# An Antibody Meets Lymphotoxin-alpha, Swap by Swap

Our target is lymphotoxin-alpha from *Notamacropus eugenii*.

Here is its sequence: APNPDNSHSSSPAPPQTAQHLSQKSLKRETLKPAAHLVGDPSVQDSIHWRANTDHAFLRHGFSLSNNSLLVPTSGLYFVYSQVVFSGASCSEITPTLLYLSHEVLLFSSKYQVHVPLLSAQKSVCSGTQGPWMRSVYQGAVFLLTQGDRLSTYTDGVSHLLQSPSSVFFGAFAL

And here is our starting antibody Fv: VH: QITLKESGPTLVKPTQTLTLTCTVSGFSLTNYRIHWIRQPPGKALEWLGVILSGNFKDYNAAFMSRLTITKDNSKNQVVLTMNNMDPVDTATYYCARSLSTMYYFDYWGQGTLVTVSS VL: DIQMTQSPSSLSASVGDRVTITCKASQDVSNRLAWYQQKPGKAPKLLIYDASSLYTGVPDRFSGSGYGTDFTFTISSLQPEDIATYFCQQNYTFLATFGQGTKLEIK

Backbone model:
């Protein structure tokens, strides 16, 4: 939904009519695509990304479908994601290491397969007792093509700390 | 000791479905990714597909209409199913592992030669 | 697909010789390149990952270098047990592609 306002600004969104098309086309050069997604804590077996709550948004051409961000225009983008893993006790997890990972993937029509853009892995429970927590934040600049899709893959979803400030995924044009 | 072993039929007739099982030992399928790779006689290795630790799959587009990869973590098994076999599919089939964020194959099975002929 | 082209397709060298094999990617693969050794009738063994990193337990006479599209694999002093086919593999995408191999023989 358009969020036209804070308490200090006048800002009714103009009607979506033909007389407003010229202003939208004139602003197009300065309007940069941006998206910020948060996880849906009601989905337990994967991260399901949402744009309609908790400061999440899609702006200026980004869309979300099939749990992927569709890149609206070619150019340089900063792409980022964070997850936080946690667990109650390593004594419940055997002395065998637990590997947790989070990746941002690009689906490229050129290769017809996913390309890992950002990858991180954490290991836990190498003898540590008590509750544990591991944060994974990743971000970098990539040259993307219109129609590319950005998605994530996570090993260890059962350990995610599902909150909007902890589990997020986004991108914006430079 | 880390091992992977491919098992299944060594002779398949054209049009039949090939089913190969990769049985792993010495590591957990919840921590590693399993790839299927084949080598036709005298030719380069061909990557067929991967199953990630959480059941996400990616396939080589040239084969994806005929491939299914599944796994059972409790049995330490990954299964390749390839439909509509043709004599050009004659190859040694390998399973191989990679760590979840790395895409090189540090351990391979011994391979099983599958011949497709009448 | 990203094509990997190796050179030469075969070579013969004497024990103690320095051996160099090259691999060229059809597109930029960053440092996402691995080298394998495959002896007849055996599965491949990983030697080098990330273009230049030596895998655990691999003798230090093996080395790799390169970035982007042009990669080099070197055996600094050839040993009798190094008879094998060597090939490169890009892992820039999930779709791994492999070089056709270089058959190394020892005289």
């Amino acid at each position: 939904a358009p969020n036209p306002d804070n308490s200090h600004s006048s800002s009714p969104a103009p009607p979506q009519t033909a007389q407003h098309l010229s202003q939208k086309s004139l602003k197009r050069e300065t309007l940069k695509p941006a998206a910020h997604l948060v996880g849906d804590p009601s989905v337990q077996d994967s991260i399901h990304w949402r744009a309609n709550t908790d400061h999440a948004f899609l702006r200026h051409g980004f869309s979300l479908s099939n749990n992927s961000l569709l890149v609206p225009t070619s150019g340089l983008y900063f792409v980022y994601s964070q997850v936080v893993f946690s667990g109650a006790s390593c004594s419940e997890i055997t002395p065998t290491l637990l590997y947790l990972s989070h990746e941002v993937l690009l689906f490229s029509s050129k290769y017809q397969v996913h390309v890992p853009l950002l990858s991180a892995q954490k290991s836990v429970c190498s003898g540590t007792q008590g509750p544990w927590m591991r944060s994974v934040y990743q971000g970098a600049v990539f040259l993307l093509t219109q129609g590319d899709r950005l998605s994530t893959y996570t090993d260890g979803v059962s350990h995610l700390l599902q909150s909007p400030s902890s589990v997020f995924f986004g991108a914006f044009a430079l | 000791q880390i091992t992977l072993k491919e098992s299944g039929p060594t002779l398949v007739k054209p049009t039949q479905t090939l089913t190969l099982t990769c049985t792993v030992s010495g590591f957990s399928l919840t921590n590693y990714r399993i790839h299927w790779i084949r080598q036709p006689p005298g030719k380069a290795l061909e990557w067929l597909g991967v199953i990630l630790s959480g059941n996400f799959k990616d396939y080589n587009a040239a084969f994806m209409s005929r491939l299914t990869i599944t796994k059972d973590n409790s049995k330490n098994q990954v299964v390749l199913t390839m439909n509509n076999m043709d004599p050009v599919d004659t190859a040694t089939y390998y399973c191989a592992r990679s760590l979840s964020t790395m895409y090189y194959f540090d351990y391979w099975g011994q391979g099983t030669l599958v011949t497709v002929s009448s | 697909d990203i094509q990997m082209t190796q050179s030469p397709s075969s070579l013969s060298a004497s024990v103690g010789d320095r051996v160099t094999i090259t691999c060229k990617a059809s597109q930029d693969v960053s440092n996402r390149l691995a080298w394998y050794q495959q002896k007849p009738g055996k599965a491949p063994k990983l030697l080098i990952y990330d273009a230049s990193s030596l895998y655990t337990g691999v003798p230090d006479r093996f080395s790799g270098s390169g970035y982007g599209t042009d990669f080099t694999f070197t055996i600094s002093s050839l040993q009798p047990e190094d008879i094998a086919t060597y090939f490169c593999q890009q892992n820039y995408t999930f779709l791994a592609t492999f070089g056709q191999g270089t058959k190394l023989e020892i005289k």

Every structure and outcome that follows comes from computation, and none has been measured in an experiment.

## Mutant 1

We flag H:Phe56Tyr + H:Thr101Gly as making no predicted difference to affinity. H: and L: mark the antibody's heavy and light chains, each numbered sequentially, and unprefixed residues are the target's. The new tyrosine keeps Tyr153 but lets go of His114. Glycine gives up the threonine's packing against Glu103 and Ser119 and its hydrogen bond to Gln121, and H:Leu99 and H:Ser100 lose Gln121 too. The contacts don't tell us why this costs so little. We keep the starting design.

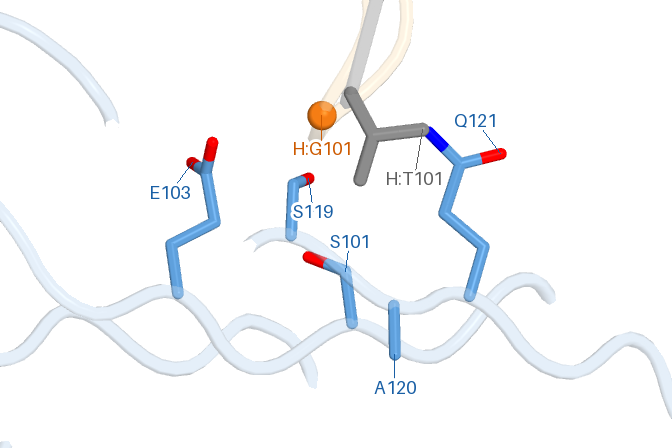
H:Thr101Gly, with the old side chain in gray, the new residue in orange, and target residues including Glu103, Ser119 and Gln121 in blue. Throughout, dashed lines are the polar contacts of just the one model drawn; the text goes by what most predictions agree on, which may be fewer bonds.

## Mutant 2

With H:Leu52Phe, the antibody is predicted to grip the target far better. Both side chains, here in CDR-H2, rest against the target's Tyr153. Presumably an aromatic ring offers that tyrosine a broader, flatter partner than branched leucine does. Notice that the gain comes even though H:Ser100 loses its hydrogen bond to Gln121. This becomes the best design so far.

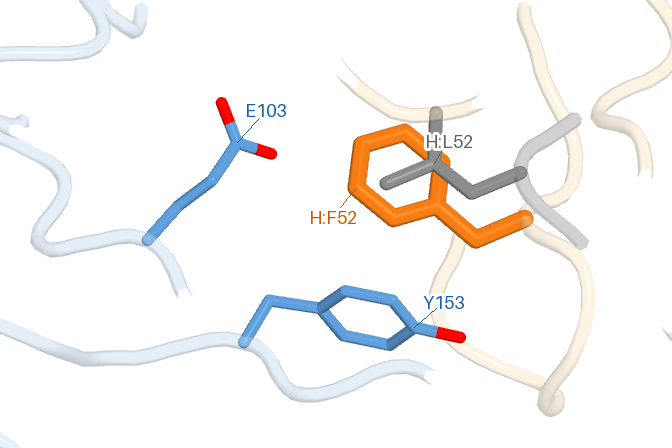
H:Leu52Phe beside the target's Tyr153 and Glu103.

## Mutant 3

As a variant of the best design so far, H:Ser100Pro is computed to be about equally effective. This CDR-H3 serine now hydrogen-bonds to the target's Ser101 and Asp155. Proline has no hydroxyl and simply leans on Asp155. Perhaps that packing, or a stiffer loop, makes up for the missing bonds. We stay with serine.

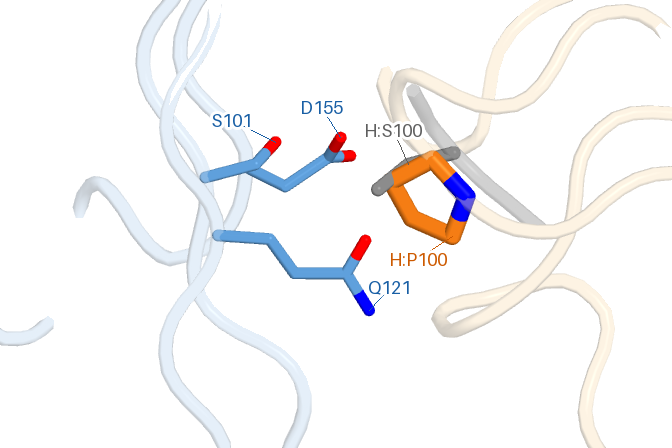
H:Ser100Pro with the target's Ser101, Gln121 and Asp155.

## Mutant 4

As for H:Ser100Met + H:Tyr103Ala, the antibody ends up with worse predicted binding. Methionine drops both of the serine's hydrogen bonds and only grazes Gln121. Alanine cannot replace the tyrosine's hydrogen bond to Glu103 or its contact with Pro116, and H:Leu99 comes away from the target's Tyr99. New packing elsewhere, against Val113 and His114, apparently cannot compensate. Either CDR-H3 swap could be responsible, and we keep neither.

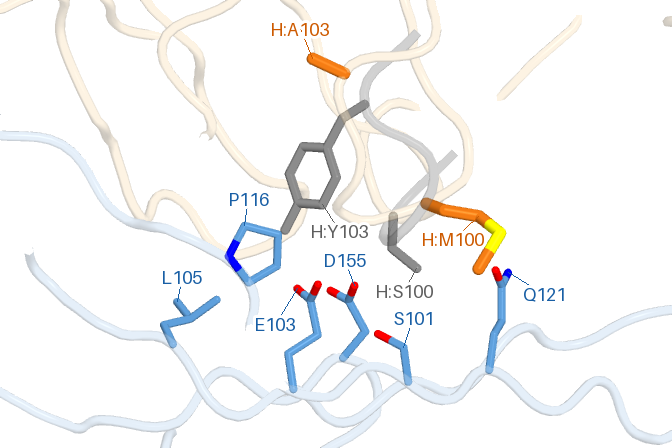
H:Ser100Met + H:Tyr103Ala among the target's Ser101, Glu103, Pro116, Gln121 and Asp155.

## Mutant 5

Let's talk about H:Ser100Thr + L:Thr93Val. The pair leaves modelled binding about where it was. Threonine still has a hydroxyl, but bonds to Gln121 in place of Ser101 and Asp155, while resting against Asp155. Over in CDR-L3, valine keeps the contact with Val113 and adds Val115. These look like roughly even trades, and the best design so far stands.

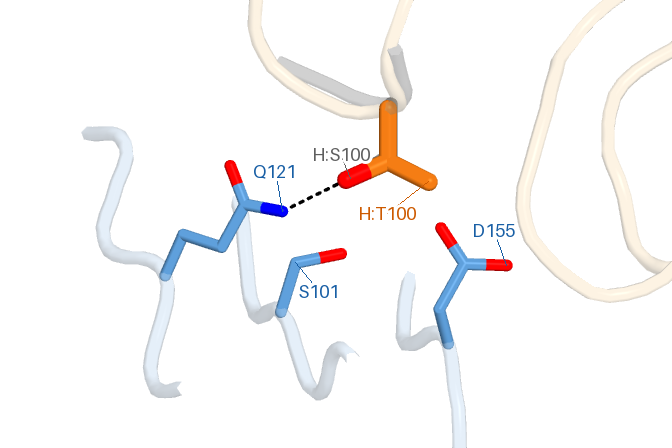
H:Ser100Thr near the target's Ser101, Gln121 and Asp155.

## Mutant 6

The flag on H:Phe52Leu + H:Thr101Val is a predicted loss of affinity. Leucine still reaches Tyr153, but without a ring. Valine sits against Glu103, Ser119 and Gln121, but cannot make the threonine's hydrogen bond to Gln121. Meanwhile, H:Asn31 gains a bond to the backbone of Leu97. Since the first swap undoes mutant 2, the missing ring is our natural suspect. We leave both behind.

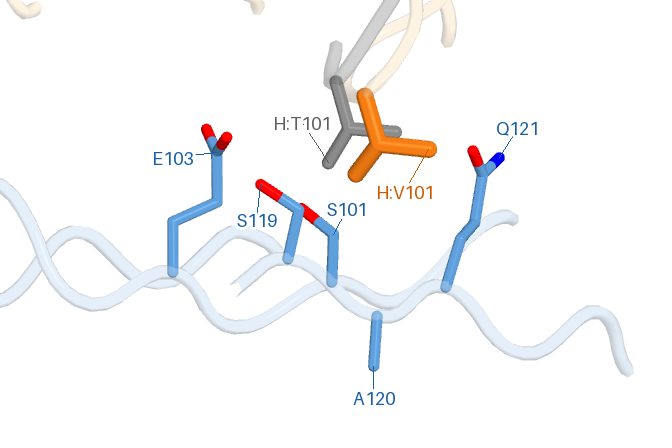
H:Thr101Val facing the target's Glu103, Ser119 and Gln121.

## Mutant 7

With H:Met102Thr + H:Tyr103Ala, the computed grip is far worse. Neither residue at H:102 has a lasting contact with the target, while alanine again abandons Glu103 and Pro116. There is some added packing elsewhere, on His114 and Val115. Both mutants with this alanine have now suffered, which points toward the tyrosine, although H:Met102 might help shape the loop. Neither swap stays.

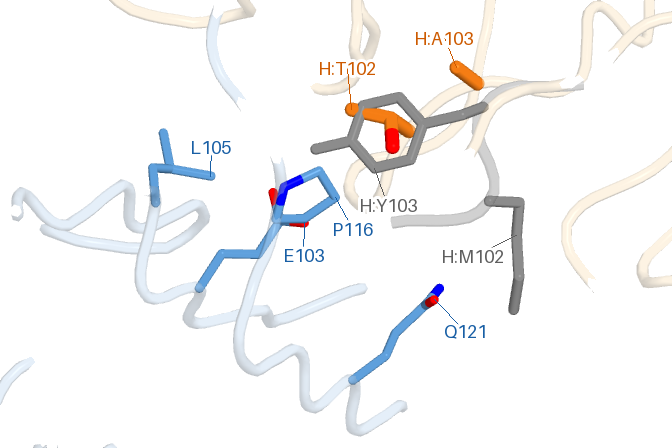
H:Met102Thr + H:Tyr103Ala with the target's Glu103, Leu105, Pro116 and Gln121.

## Mutant 8

Set against the best design so far, H:Arg33Tyr + L:Leu95Val is predicted to be a far weaker binder. The CDR-H1 arginine forms salt bridges with Glu103 and Asp155, and the CDR-L3 leucine touches Val113. The mutant cannot be placed reliably on the target, so we have no new contacts to read. Removing a positive charge from between two acids is a plausible cause, though the swaps aren't separated. We discard both.

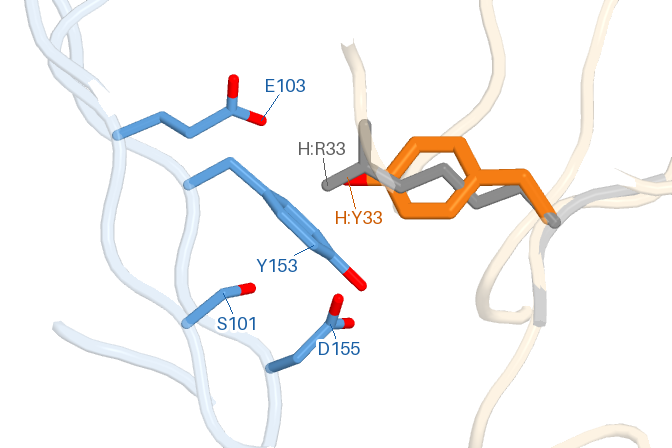
H:Arg33Tyr, laid onto the earlier design's pose, near the target's Glu103 and Asp155.

## Mutant 9

As for H:Thr101Val + L:Tyr92Phe, the antibody is expected to bind about as well as before. Valine again trades the Gln121 hydrogen bond for packing. Where L:Tyr92 rests on Val115, phenylalanine only brushes Val115 and Pro116. H:Arg33 also loses its bridge to Asp155, and H:Leu99 its contact with Tyr99. So the two hydroxyls seem dispensable, at least together, but we carry neither swap forward.

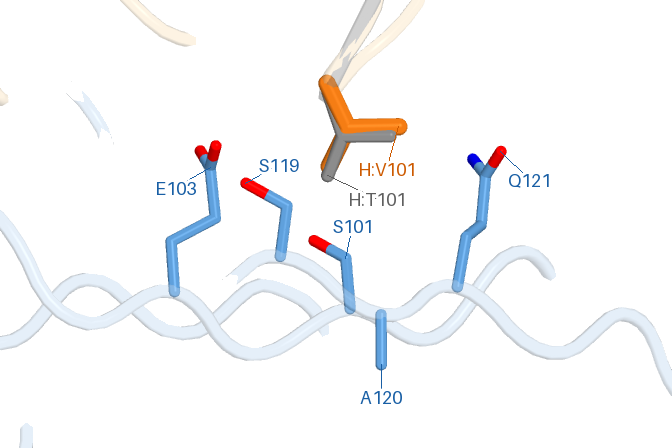
H:Thr101Val alongside the target's Glu103, Ser119 and Gln121.

## Mutant 10

Let's turn to H:Asn55Asp + H:Leu99Glu. This pair helps predicted binding. Position H:55, in CDR-H2, has no stable contact before or after. In CDR-H3, glutamate gives up the leucine's packing on Tyr99 and Gln121 and finds no regular partner. The contacts don't explain the gain. Two added negative charges might act at longer range or on loop shape, but that is speculation. Both swaps join the best design so far.

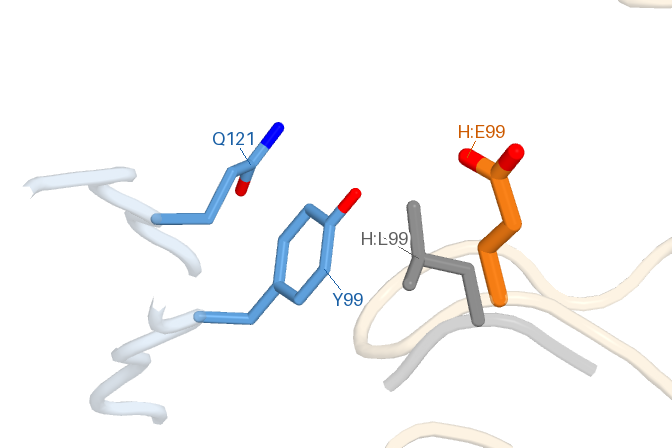
H:Leu99Glu with the target's Tyr99 and Gln121.

## Mutant 11

We flag H:Arg33Tyr + H:Gly54Asn for a large predicted loss of affinity. Going in, the arginine pairs with Glu103, and the CDR-H2 glycine makes a backbone hydrogen bond to Tyr153. Coming out, there is no trustworthy arrangement of the complex. That has now happened with both mutants lacking the arginine, which strengthens the case for its charge without isolating it. We keep neither swap.

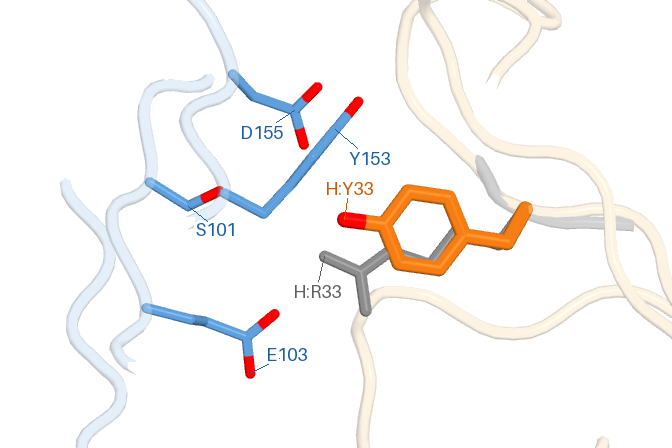
H:Arg33Tyr, superimposed on the earlier design's pose, with the target's Glu103, Tyr153 and Asp155.

## Mutant 12

With H:Tyr103Trp, the modelled antibody holds the target less well. Here we have this position changed on its own. Tyrosine bonds to Glu103 and lies against Pro116, whereas tryptophan settles against nothing on the target. Being aromatic is apparently not enough, and the site probably suits the tyrosine's size and hydroxyl. Tyrosine stays.

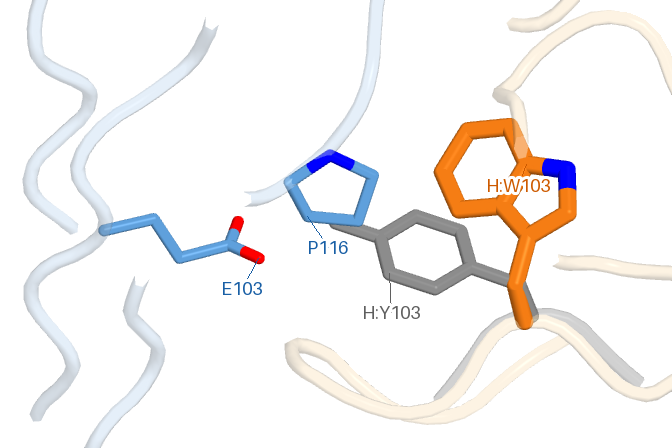
H:Tyr103Trp beside the target's Glu103 and Pro116.

## Mutant 13

As a variant of the best design so far, H:Ser53Lys is computed to be a far weaker binder. This CDR-H2 serine hydrogen-bonds to Asp155. You might expect lysine to welcome an acidic neighbor, yet it merely presses against it, with no salt bridge or hydrogen bond. The spot likely calls for something short and polar, and we retain serine.

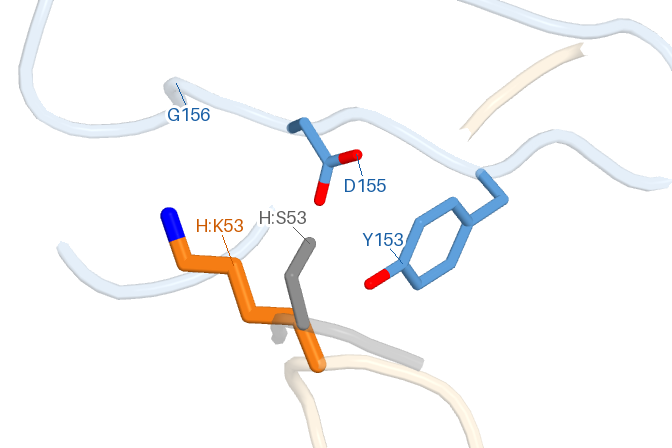
H:Ser53Lys near the target's Tyr153, Asp155 and Gly156.

## Mutant 14

As for H:Asp58Leu, predicted binding ends up about the same. This CDR-H2 aspartate both touches His114 and hydrogen-bonds to it, and leucine keeps only the packing. Elsewhere, H:Tyr103 gains a bond to Ser119 and L:Phe94 reaches Val115, while H:Ser100 loses its bond to Ser101. The charge here seems optional, but with no gain, aspartate remains.

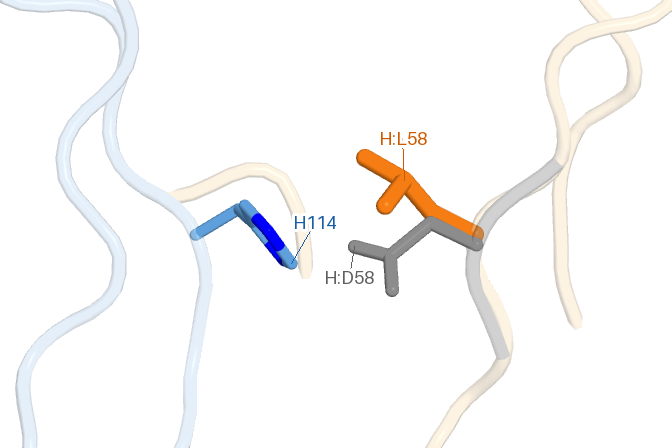
H:Asp58Leu against the target's His114.

## Mutant 15

Let's consider H:Gly54Asn + H:Thr101Val. Together they hurt computed binding. Asparagine preserves the backbone bond to Tyr153, adds packing there, and bonds to the backbone of Thr154. But next door, H:Ser53 loses its bond to Asp155, and valine again packs without bonding to Gln121. Because that valine is tolerated in mutant 9, suspicion falls on asparagine disturbing its loop. We set both aside.

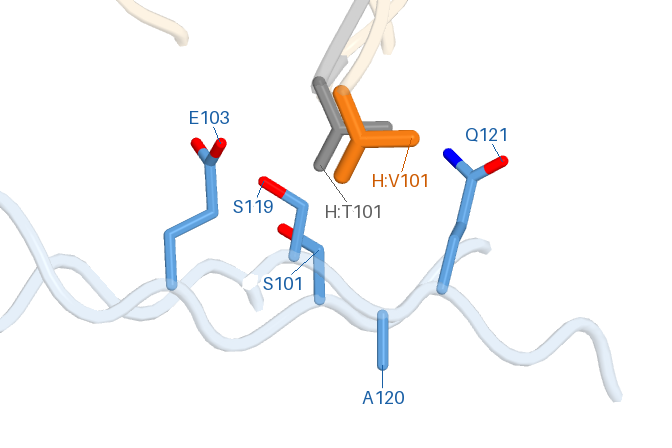
H:Thr101Val among the target's Glu103, Ser119 and Gln121.

## Mutant 16

The flag on H:Phe52Ile + H:Phe56Tyr is a steep drop in predicted affinity. Both phenylalanines lie against Tyr153, and H:Phe56 also meets His114. The mutant's placement is too uncertain to assign contacts. Tyrosine at H:56 passes without evident harm in mutant 1, while leucine at H:52 trails phenylalanine, so losing that ring is the likelier cause. Both phenylalanines stay.

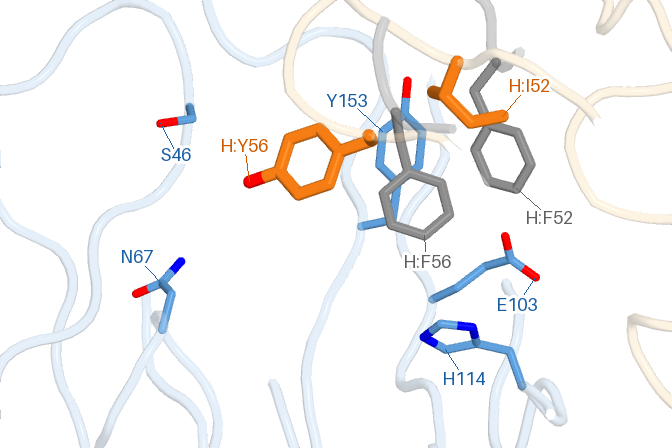
H:Phe52Ile + H:Phe56Tyr, overlaid on the earlier design's pose, with the target's His114 and Tyr153.

## Mutant 17

With H:Ser100Pro + L:Phe94Leu, the antibody is predicted to grip better. Proline again exchanges hydrogen bonds to Ser101 and Asp155 for packing on Asp155. In CDR-L3, leucine keeps the backbone-to-backbone bond with His114 and the packing against His114 and Pro116, but loses Leu105. Proline alone is neutral in mutant 3, which hints that leucine fits more comfortably, but the background has changed and the contacts don't settle it. We keep both.

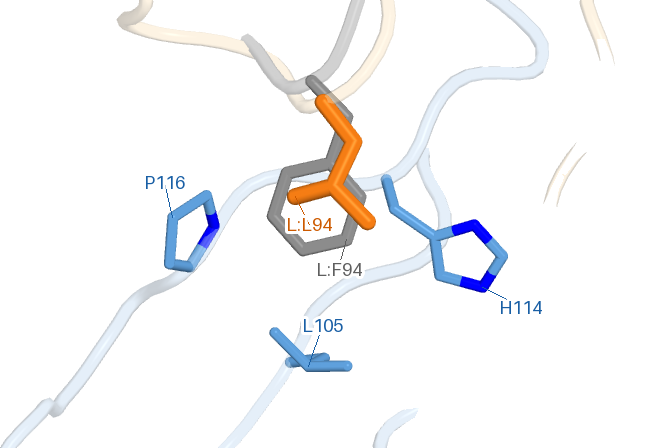
L:Phe94Leu with the target's Leu105, His114 and Pro116.

## What this target wants

Mutant 17 is our best design overall, with a confidently modelled interface and far better predicted binding than the start. It carries H:Leu52Phe + H:Asn55Asp + H:Leu99Glu + H:Ser100Pro + L:Phe94Leu.

Here is its sequence: VH: QITLKESGPTLVKPTQTLTLTCTVSGFSLTNYRIHWIRQPPGKALEWLGVIFSGDFKDYNAAFMSRLTITKDNSKNQVVLTMNNMDPVDTATYYCARSEPTMYYFDYWGQGTLVTVSS VL: DIQMTQSPSSLSASVGDRVTITCKASQDVSNRLAWYQQKPGKAPKLLIYDASSLYTGVPDRFSGSGYGTDFTFTISSLQPEDIATYFCQQNYTLLATFGQGTKLEIK

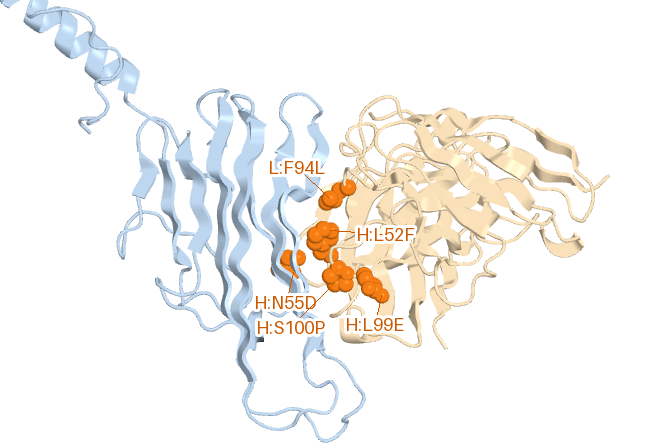
The whole final complex, with the target in pale blue, the antibody in pale orange, and side chains that differ from the start as orange spheres.

So what do the predictions favor? First, an aromatic partner for the target's Tyr153. Phenylalanine at H:52 is the one gain we can assign to a single swap, and H:Phe56 meets the same tyrosine.

Second, they favor well-placed polar partners for the target's Glu103 and Asp155: arginine at H:33 bridging both, tyrosine at H:103 bonding to Glu103, and a small serine at H:53 bonding to Asp155, with glycine beside it at H:54.

Third, they favor CDR-L3 packing along the target's strand from Val113 to Pro116, with a backbone bond from L:94 to His114. Leucine there does well together with proline at H:100. Acids at H:55 and H:99 also help as a pair, for unclear reasons, while H:58, H:100 and H:101 can give up hydrogen bonds at little predicted cost.

What should you avoid? The predictions argue against branched aliphatic residues at H:52, lysine at H:53 and tryptophan at H:103. On the less direct evidence of paired swaps, they also disfavor alanine at H:103, tyrosine at H:33 and asparagine at H:54.